# Substitutions in a nanobody designed against a RelE/ParE family toxin

The target is a type II toxin-antitoxin system toxin of the RelE/ParE family, from Chitinophagaceae, and the sequence may represent one domain of it. Its site combines helical residues, a tryptophan- and proline-containing loop, and nearby strands and loops bearing aromatic and basic side chains. All structures and binding effects described here are computed, and none has been measured.

Target sequence: MEKEIVWTKQAEADFWDIVTYLKECWPPEVLTRFEKALLVKTQLLQKQPSIGFKSHKHSRFRKTFVTKYYAIIYTVKKEQLVILRVVHVRMK

Starting nanobody, the first lead: QVQLQESGGGLVQPGGSLRLSCAASGSTFDIEGMGWYRQPPGKQREWVATITDDGELFYADSVKGRFAISRDNAKNTVYLQMNDLKPEDTAVYYCNAPKYMRRSWGQGTQVTVSS

Co-folded model of the target and the binder:
């Protein structure tokens, strides 16, 4: 049974910030790769929500890489997979 | 922070060549990549070429086969070799060095291709 993907308001803002940055500062192919990788990862998480590693700081949160530069922070609920953040892996 | 200084622009005849340089200062030049953009007169800035930190090369269709981007890691400098220049290549050329979702742009160097 696939879980419903739900994006928080902050995760949506994170996504659009990344898209804007990639459009301004990178070739179009880099944006396309990010969008495809994000889609593929979210589809995988719907089927296998436990593939991300747990945060010791927040035991309900998991993190998984989308690309070498970006990751999703998410949590798993009964019927939903909630995307909390999309982050650059090297940002503080 | 990354500071960028472009150089190498000038006036050239159609069919001619120029080599642009972009020197980066700062501690993390090769973290993600460096690229060239250009703004033709009266038009919006457009992407030209990019080299990533792992050496992957990208070119806009309009410059493929005529322009070559390269990098000298020892000098923290990226180059744009521009051959077979055409009047439509006339623009201010800008270098950028994106890092950790930060935007760093140079001041630009003018390239003019005219008879």
């Amino acid at each position: 049974m696939e879980k419903e993907i739900v994006w928080t308001k902050q995760a949506e803002a994170d996504f659009w910030d990344i898209v804007t940055y990639l459009k301004e500062c990178w070739p179009p192919e880099v944006l396309t790769r990010f969008e495809k990788a994000l889609l593929v990862k979210t589809q995988l998480l719907q089927k296998q929500p436990s593939i991300g590693f747990k945060s010791h700081k927040h035991s309900r949160f998991r993190k998984t890489f989308v690309t070498k530069y970006y990751a999703i922070i998410y949590t798993v609920k009964k019927e939903q997979l909630v995307i909390l953040r999309v982050v650059h892996v090297r940002m503080k | 922070q990354v500071q960028l200084q472009e150089s190498g622009g000038g006036l050239v005849q159609p069919g001619g060549s120029l080599r642009l340089s972009c020197a980066a200062s700062g501690s993390t030049f090769d973290i993600e990549g460096m690229g060239w953009y250009r703004q033709p007169p009266g038009k919006q800035r457009e992407w030209v070429a990019t080299i990533t930190d792992d050496g992957e090369l990208f070119y806009a269709d309009s410059v493929k086969g005529r322009f070559a981007i390269s990098r000298d890691n020892a000098k923290n400098t990226v180059y744009l070799q521009m051959n077979d220049l055409k009047p439509e290549d006339t623009a201010v050329y800008y270098c950028n060095a994106p890092k950790y979702m930060r935007r760093s742009w140079g001041q630009g160097t003018q390239v003019t291709v005219s008879s």

Numbering is sequential along each chain and follows no antibody scheme. Every substitution is in the nanobody.

## 1. Arg102→Tyr

Arg102→Tyr in CDR3 is computed to be favorable, and the variant becomes the current lead. Both side chains only graze target Tyr21, so the contacts do not explain the gain. Removing a positive charge may help against a partly basic site.

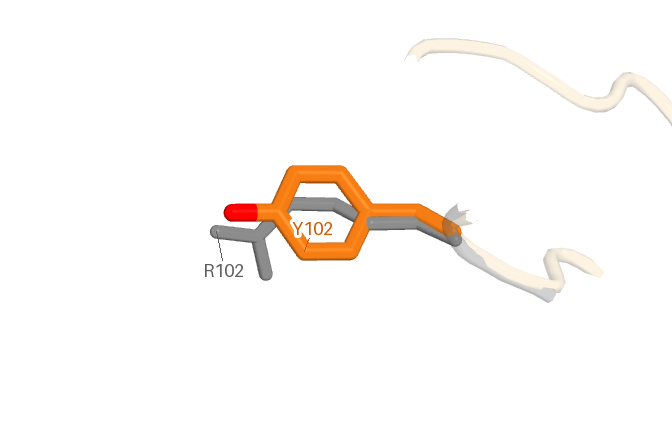
Arg102→Tyr, with the old side chain gray and the new one orange; target residues, blue in close-ups, are too distant to appear. Only one of the repeated predictions is pictured each time, with dashes for its possible hydrogen bonds; the description keeps to bonds found in a majority of the models.

## 2. Tyr100→Trp

The calculation is indifferent to Tyr100→Trp in CDR3, and the lead is unchanged. Tryptophan rests against target His88 and Arg90 as tyrosine does, while nanobody Pro98 gains contact with target Cys25. A larger ring appears to fit without adding anything useful.

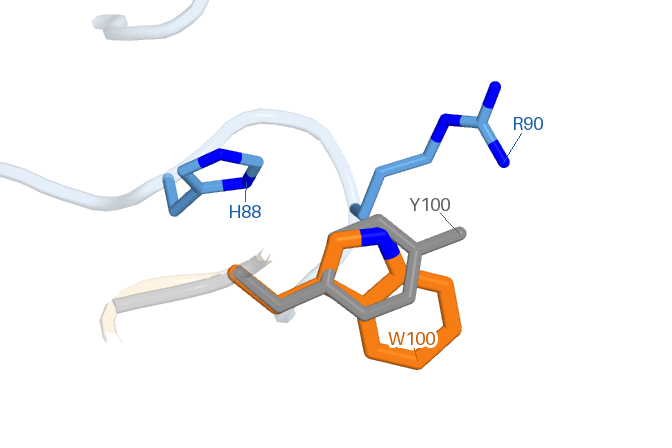
Tyr100→Trp with target His88 and Arg90.

## 3. Asp53→Leu

Asp53→Leu in CDR2 is strongly disfavored by the calculation. Aspartate forms a salt bridge with target Lys68 and a hydrogen bond to target Tyr69, whereas leucine finds no lasting partner. Neighboring contacts also shift: nanobody Glu32 trades its packing against Tyr69 for a hydrogen bond to target Tyr21, and nanobody Asn96 loses its bond to the target Cys25 backbone. Loss of the carboxylate is the likely cause.

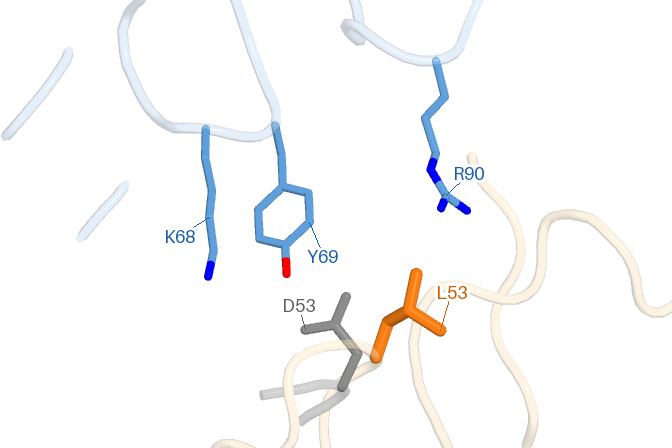
Asp53→Leu with target Lys68, Tyr69 and Arg90.

## 4. Pro98→Val

In CDR3, Pro98→Val is computed to be highly unfavorable. Valine keeps proline's contacts with target Tyr21 and Trp26, and nanobody residues 99 and 100 gain contacts with Tyr21. However, framework Tyr37 loses its hydrogen bonds to the backbone of target Cys25 and Trp26, along with its packing against Cys25. Proline restricts backbone geometry and may hold CDR3 in a shape that lets Tyr37 reach the target.

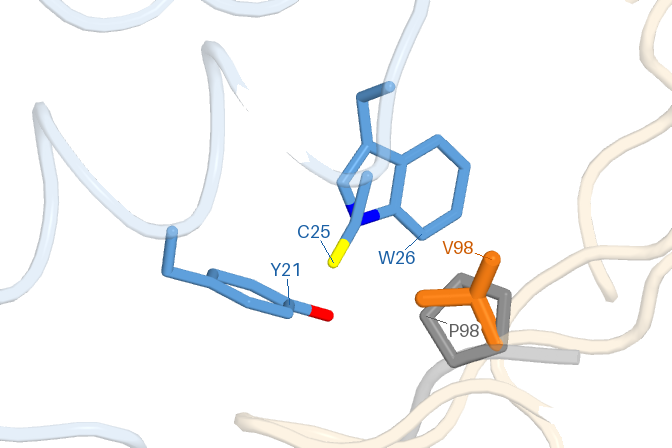
Pro98→Val with target Tyr21, Cys25 and Trp26.

## 5. Tyr100→Glu

The calculation favors Tyr100→Glu, which joins Tyr102 in the current lead. Glutamate lies against target His88 and Arg90, as tyrosine does. The new salt bridge arises elsewhere, between Asp30 in the nanobody's CDR1 and Arg90. An acid at position 100 plausibly suits this basic patch and helps settle Arg90 where Asp30 can reach it.

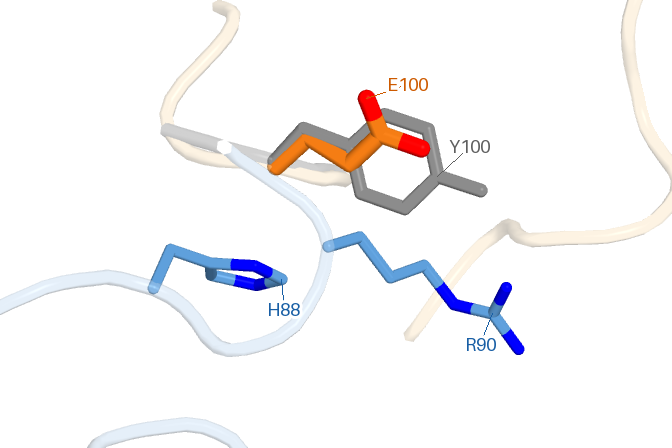
Tyr100→Glu with target His88 and Arg90.

## 6. Pro98→Ile

Pro98→Ile is heavily disfavored by the calculation. Proline sits against target Tyr21 and Trp26, but with isoleucine no reliable binding arrangement is predicted. As with valine, a branched hydrophobic side chain seems unable to replace the compact, constrained ring.

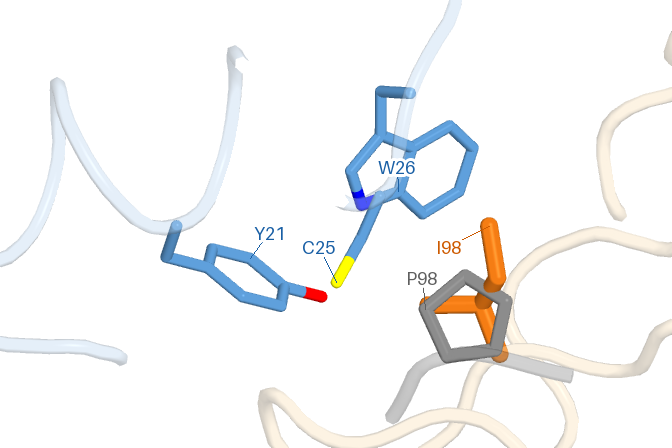
Pro98→Ile with target Tyr21, Cys25 and Trp26.

## 7. Asp53→Phe

The computed effect of Asp53→Phe is strongly unfavorable. The salt bridge to target Lys68 and hydrogen bond to target Tyr69 disappear, and phenylalanine makes no consistent contact in their place. Together with the leucine result, this suggests that hydrophobic bulk cannot substitute for these polar interactions.

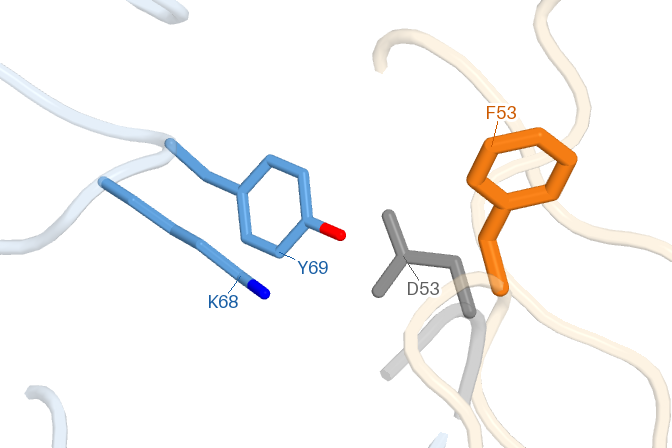
Asp53→Phe with target Lys68 and Tyr69.

## 8. Arg103→Ile

Arg103→Ile in CDR3 is computed to be very unfavorable. Arginine lies along target Tyr21 and Cys25 and forms a salt bridge with target Glu24. Isoleucine touches the same residues but carries no charge, which suggests that pairing with Glu24 matters more than simply covering the helix.

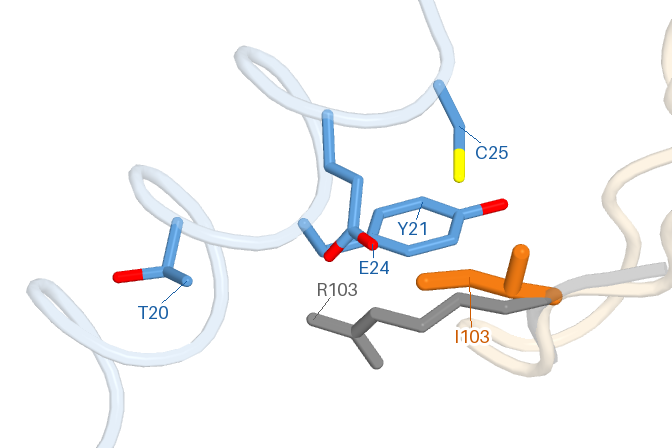
Arg103→Ile with target Thr20, Tyr21, Glu24 and Cys25.

## 9. Glu100→Asp

Glu100→Asp is computed to be about neutral, so glutamate stays. Aspartate gives up contact with target His88 but forms its own salt bridge with target Arg90, and the backbone of nanobody Asp30 gains a hydrogen bond to that arginine. These changes may offset each other, and either acid appears to suit the position.

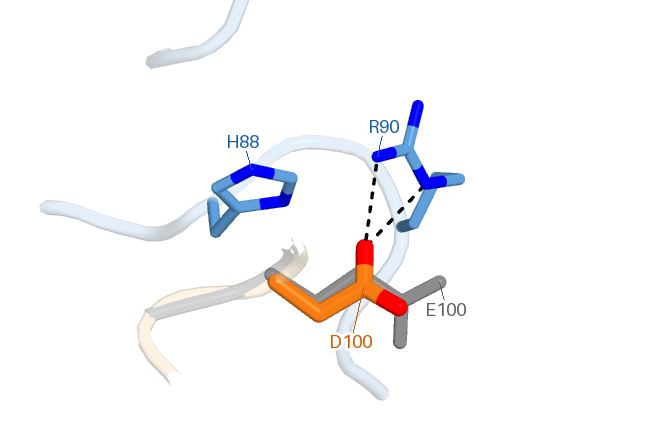
Glu100→Asp with target His88 and Arg90.

## 10. Pro98→Val

Pro98→Val, now in the lead containing Glu100, is again strongly disfavored by the calculation. Valine retains contact with target Trp26 but loses target Tyr21, while nanobody Arg103 gains a hydrogen bond to the target Glu24 backbone. Framework Tyr37 once more loses its hold on Cys25 and Trp26, supporting the inference that proline positions more than its own side chain.

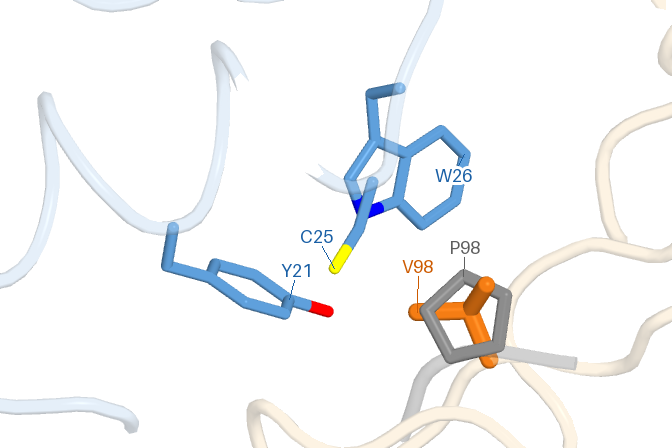
Pro98→Val with target Tyr21, Cys25 and Trp26.

## 11. Gly33→Ile

The calculation strongly disfavors Gly33→Ile in CDR1. Glycine makes only marginal contact with target Trp26, yet the isoleucine variant has no dependable predicted placement. The absence of a side chain may leave room for the tryptophan or permit a necessary backbone conformation.

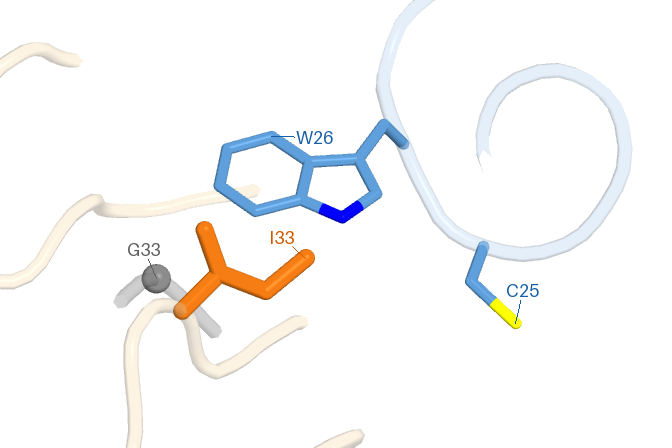
Gly33→Ile with target Cys25 and Trp26.

## 12. Glu32→Thr

Glu32→Thr, also in CDR1, is computed to be highly unfavorable. Glutamate runs against target Trp26 and Tyr69 and hydrogen-bonds to target His88. With threonine, the complex cannot be modelled with confidence. Although polar, threonine is uncharged and probably too short to span these residues.

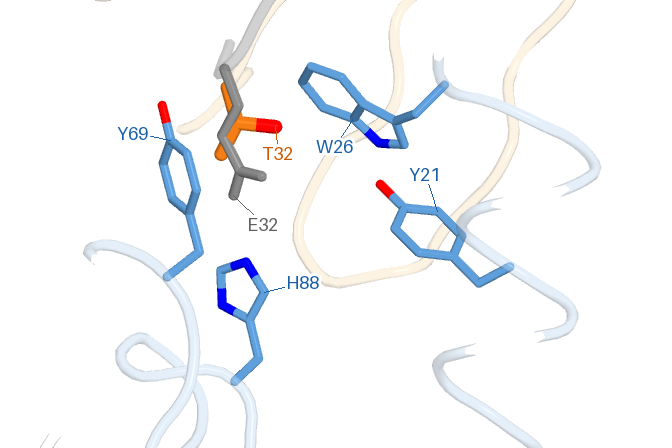
Glu32→Thr with target Tyr21, Trp26, Tyr69 and His88.

## 13. Phe58→Gln

Phe58→Gln in CDR2 is disfavored by the calculation. Phenylalanine covers target Pro27, Glu29 and Arg33, while glutamine reaches only Pro27. Packing also lapses between nanobody Thr50 and target Trp26, and between nanobody Asp30 and target Arg90. A broad, flat ring seems better suited to this surface than a flexible amide.

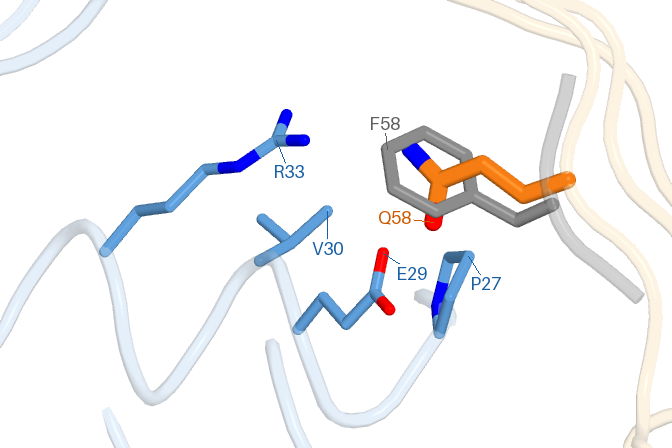
Phe58→Gln with target Pro27, Glu29, Val30 and Arg33.

## 14. Arg103→His

Arg103→His is computed to be unfavorable, though less so than isoleucine. Histidine stays against target Cys25 and replaces the salt bridge to target Glu24 with a hydrogen bond. It loses contact with target Tyr21, and nanobody Asn96 no longer bonds to the Cys25 backbone. This shorter, mostly neutral side chain appears to recover only part of arginine's contribution.

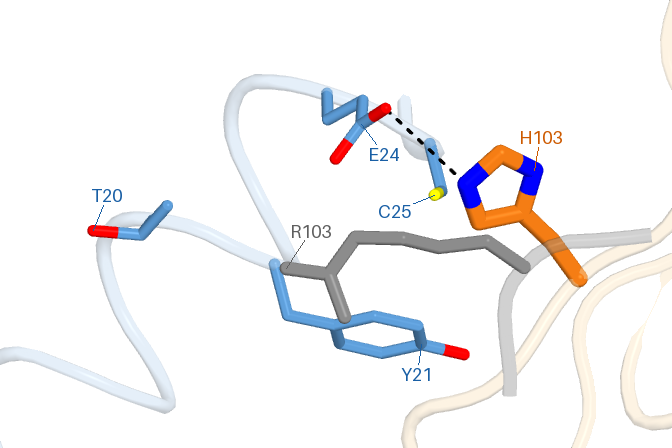
Arg103→His with target Thr20, Tyr21, Glu24 and Cys25.

## 15. Glu32→Trp

For Glu32→Trp, the computed effect is severely unfavorable. Glutamate's contacts with target Trp26, Tyr69 and His88 give way to an uncertain model of the complex. Aromatic neighbors do not guarantee a place for another ring: tryptophan lacks the carboxylate and may also be too bulky.

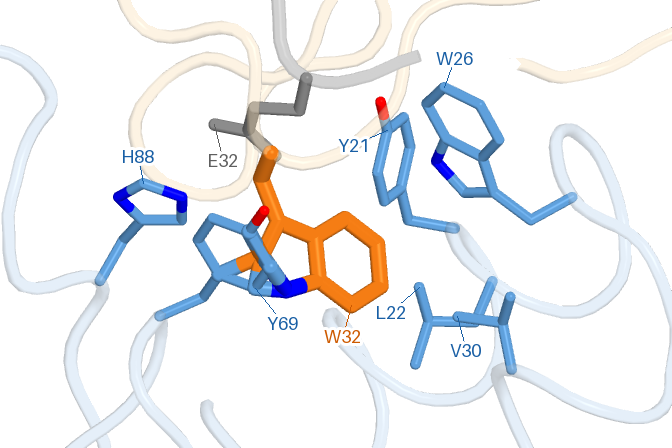
Glu32→Trp with target Tyr21, Leu22, Trp26, Val30, Tyr69 and His88.

## 16. Thr50→Asp

Thr50→Asp in CDR2 is strongly disfavored by the calculation. Threonine nestles against target Trp26 and Pro27, whereas the aspartate variant yields no trustworthy binding geometry. Placing a charge against these nonpolar rings probably strips it of water without supplying a partner.

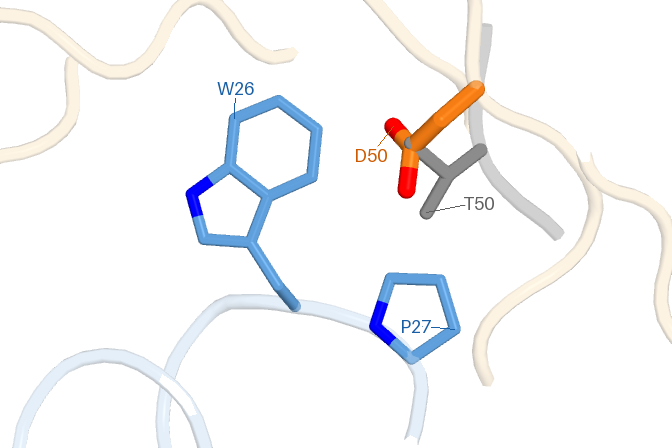
Thr50→Asp with target Trp26 and Pro27.

## 17. Tyr102→Ile

The calculation finds little to choose between Tyr102→Ile and the current lead, which keeps tyrosine. Either residue only brushes target Tyr21, and nanobody Asp30 loses some packing against target Arg90 without evident cost. The earlier gain at this position may therefore owe more to removing arginine than to adding a ring.

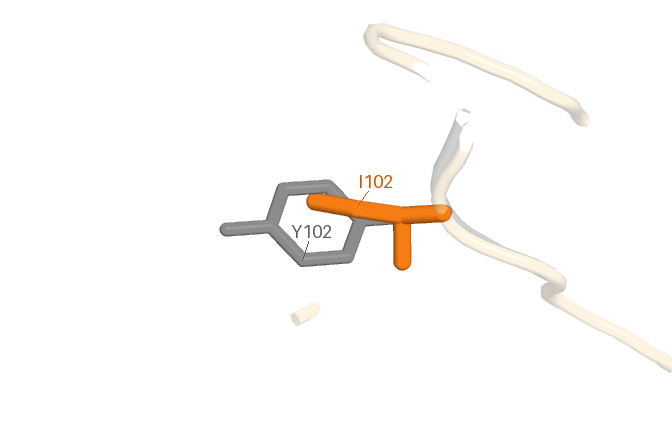
Tyr102→Ile, with no target residue near enough to be drawn.

## 18. Glu32→Val

Glu32→Val is computed to be strongly unfavorable. Valine cannot reproduce glutamate's hydrogen bond to target His88, and the model no longer places the nanobody with any certainty. Small polar, small nonpolar and large aromatic replacements all fare poorly, suggesting a need for glutamate's combination of reach and charge.

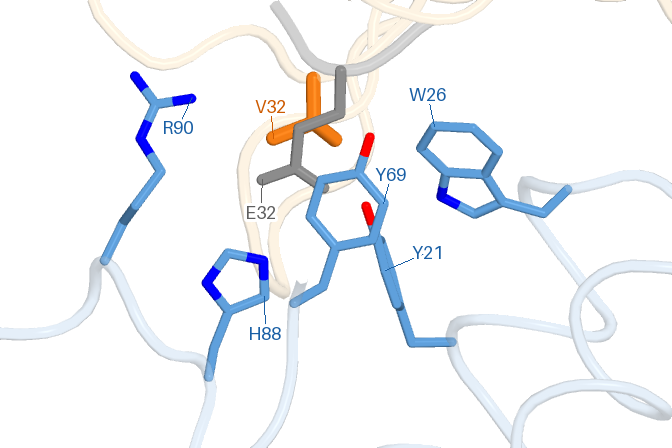
Glu32→Val with target Tyr21, Trp26, Tyr69, His88 and Arg90.

## The final design

The best design overall carries Tyr100→Glu + Arg102→Tyr. The calculation favors it over the starting nanobody by a large margin and models its interface with confidence.

Final sequence: QVQLQESGGGLVQPGGSLRLSCAASGSTFDIEGMGWYRQPPGKQREWVATITDDGELFYADSVKGRFAISRDNAKNTVYLQMNDLKPEDTAVYYCNAPKEMYRSWGQGTQVTVSS

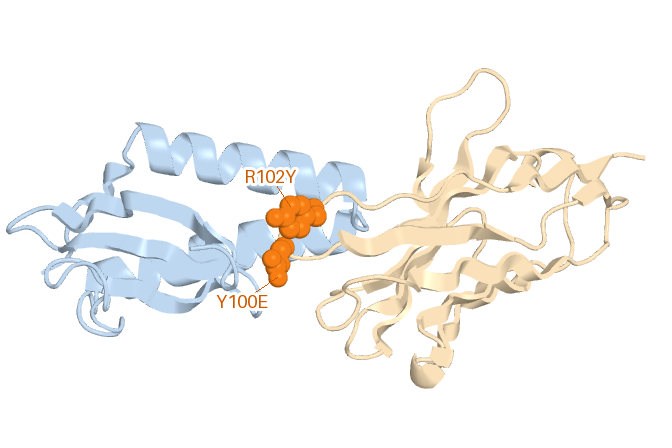
The final complex, with the target pale blue, the nanobody pale orange and the side chains changed from the start as orange spheres.

## What the predictions favor at this site

Around target Cys25, Trp26 and Pro27, the predictions favor a close fit: proline at nanobody position 98, glycine at 33, a small uncharged threonine at 50 and an aromatic ring at 58. Framework Tyr37 and Trp47 complete this surface, and Met101 contacts the adjacent helix and strands, although these three are untested.

Around that center, the predictions favor complementary polar groups. Nanobody Glu32 reaches target His88, Asp53 pairs with target Lys68, and Arg103 pairs with target Glu24. Position 100 prefers an acid to an aromatic residue beside target Arg90, while peripheral position 102 accepts tyrosine or isoleucine in place of arginine.

The changes to avoid, on these predictions, are removing the charge at 32, 53 or 103, replacing Pro98 with a branched side chain, adding bulk at 33, exchanging the ring at 58 for an amide, and placing an acid at 50.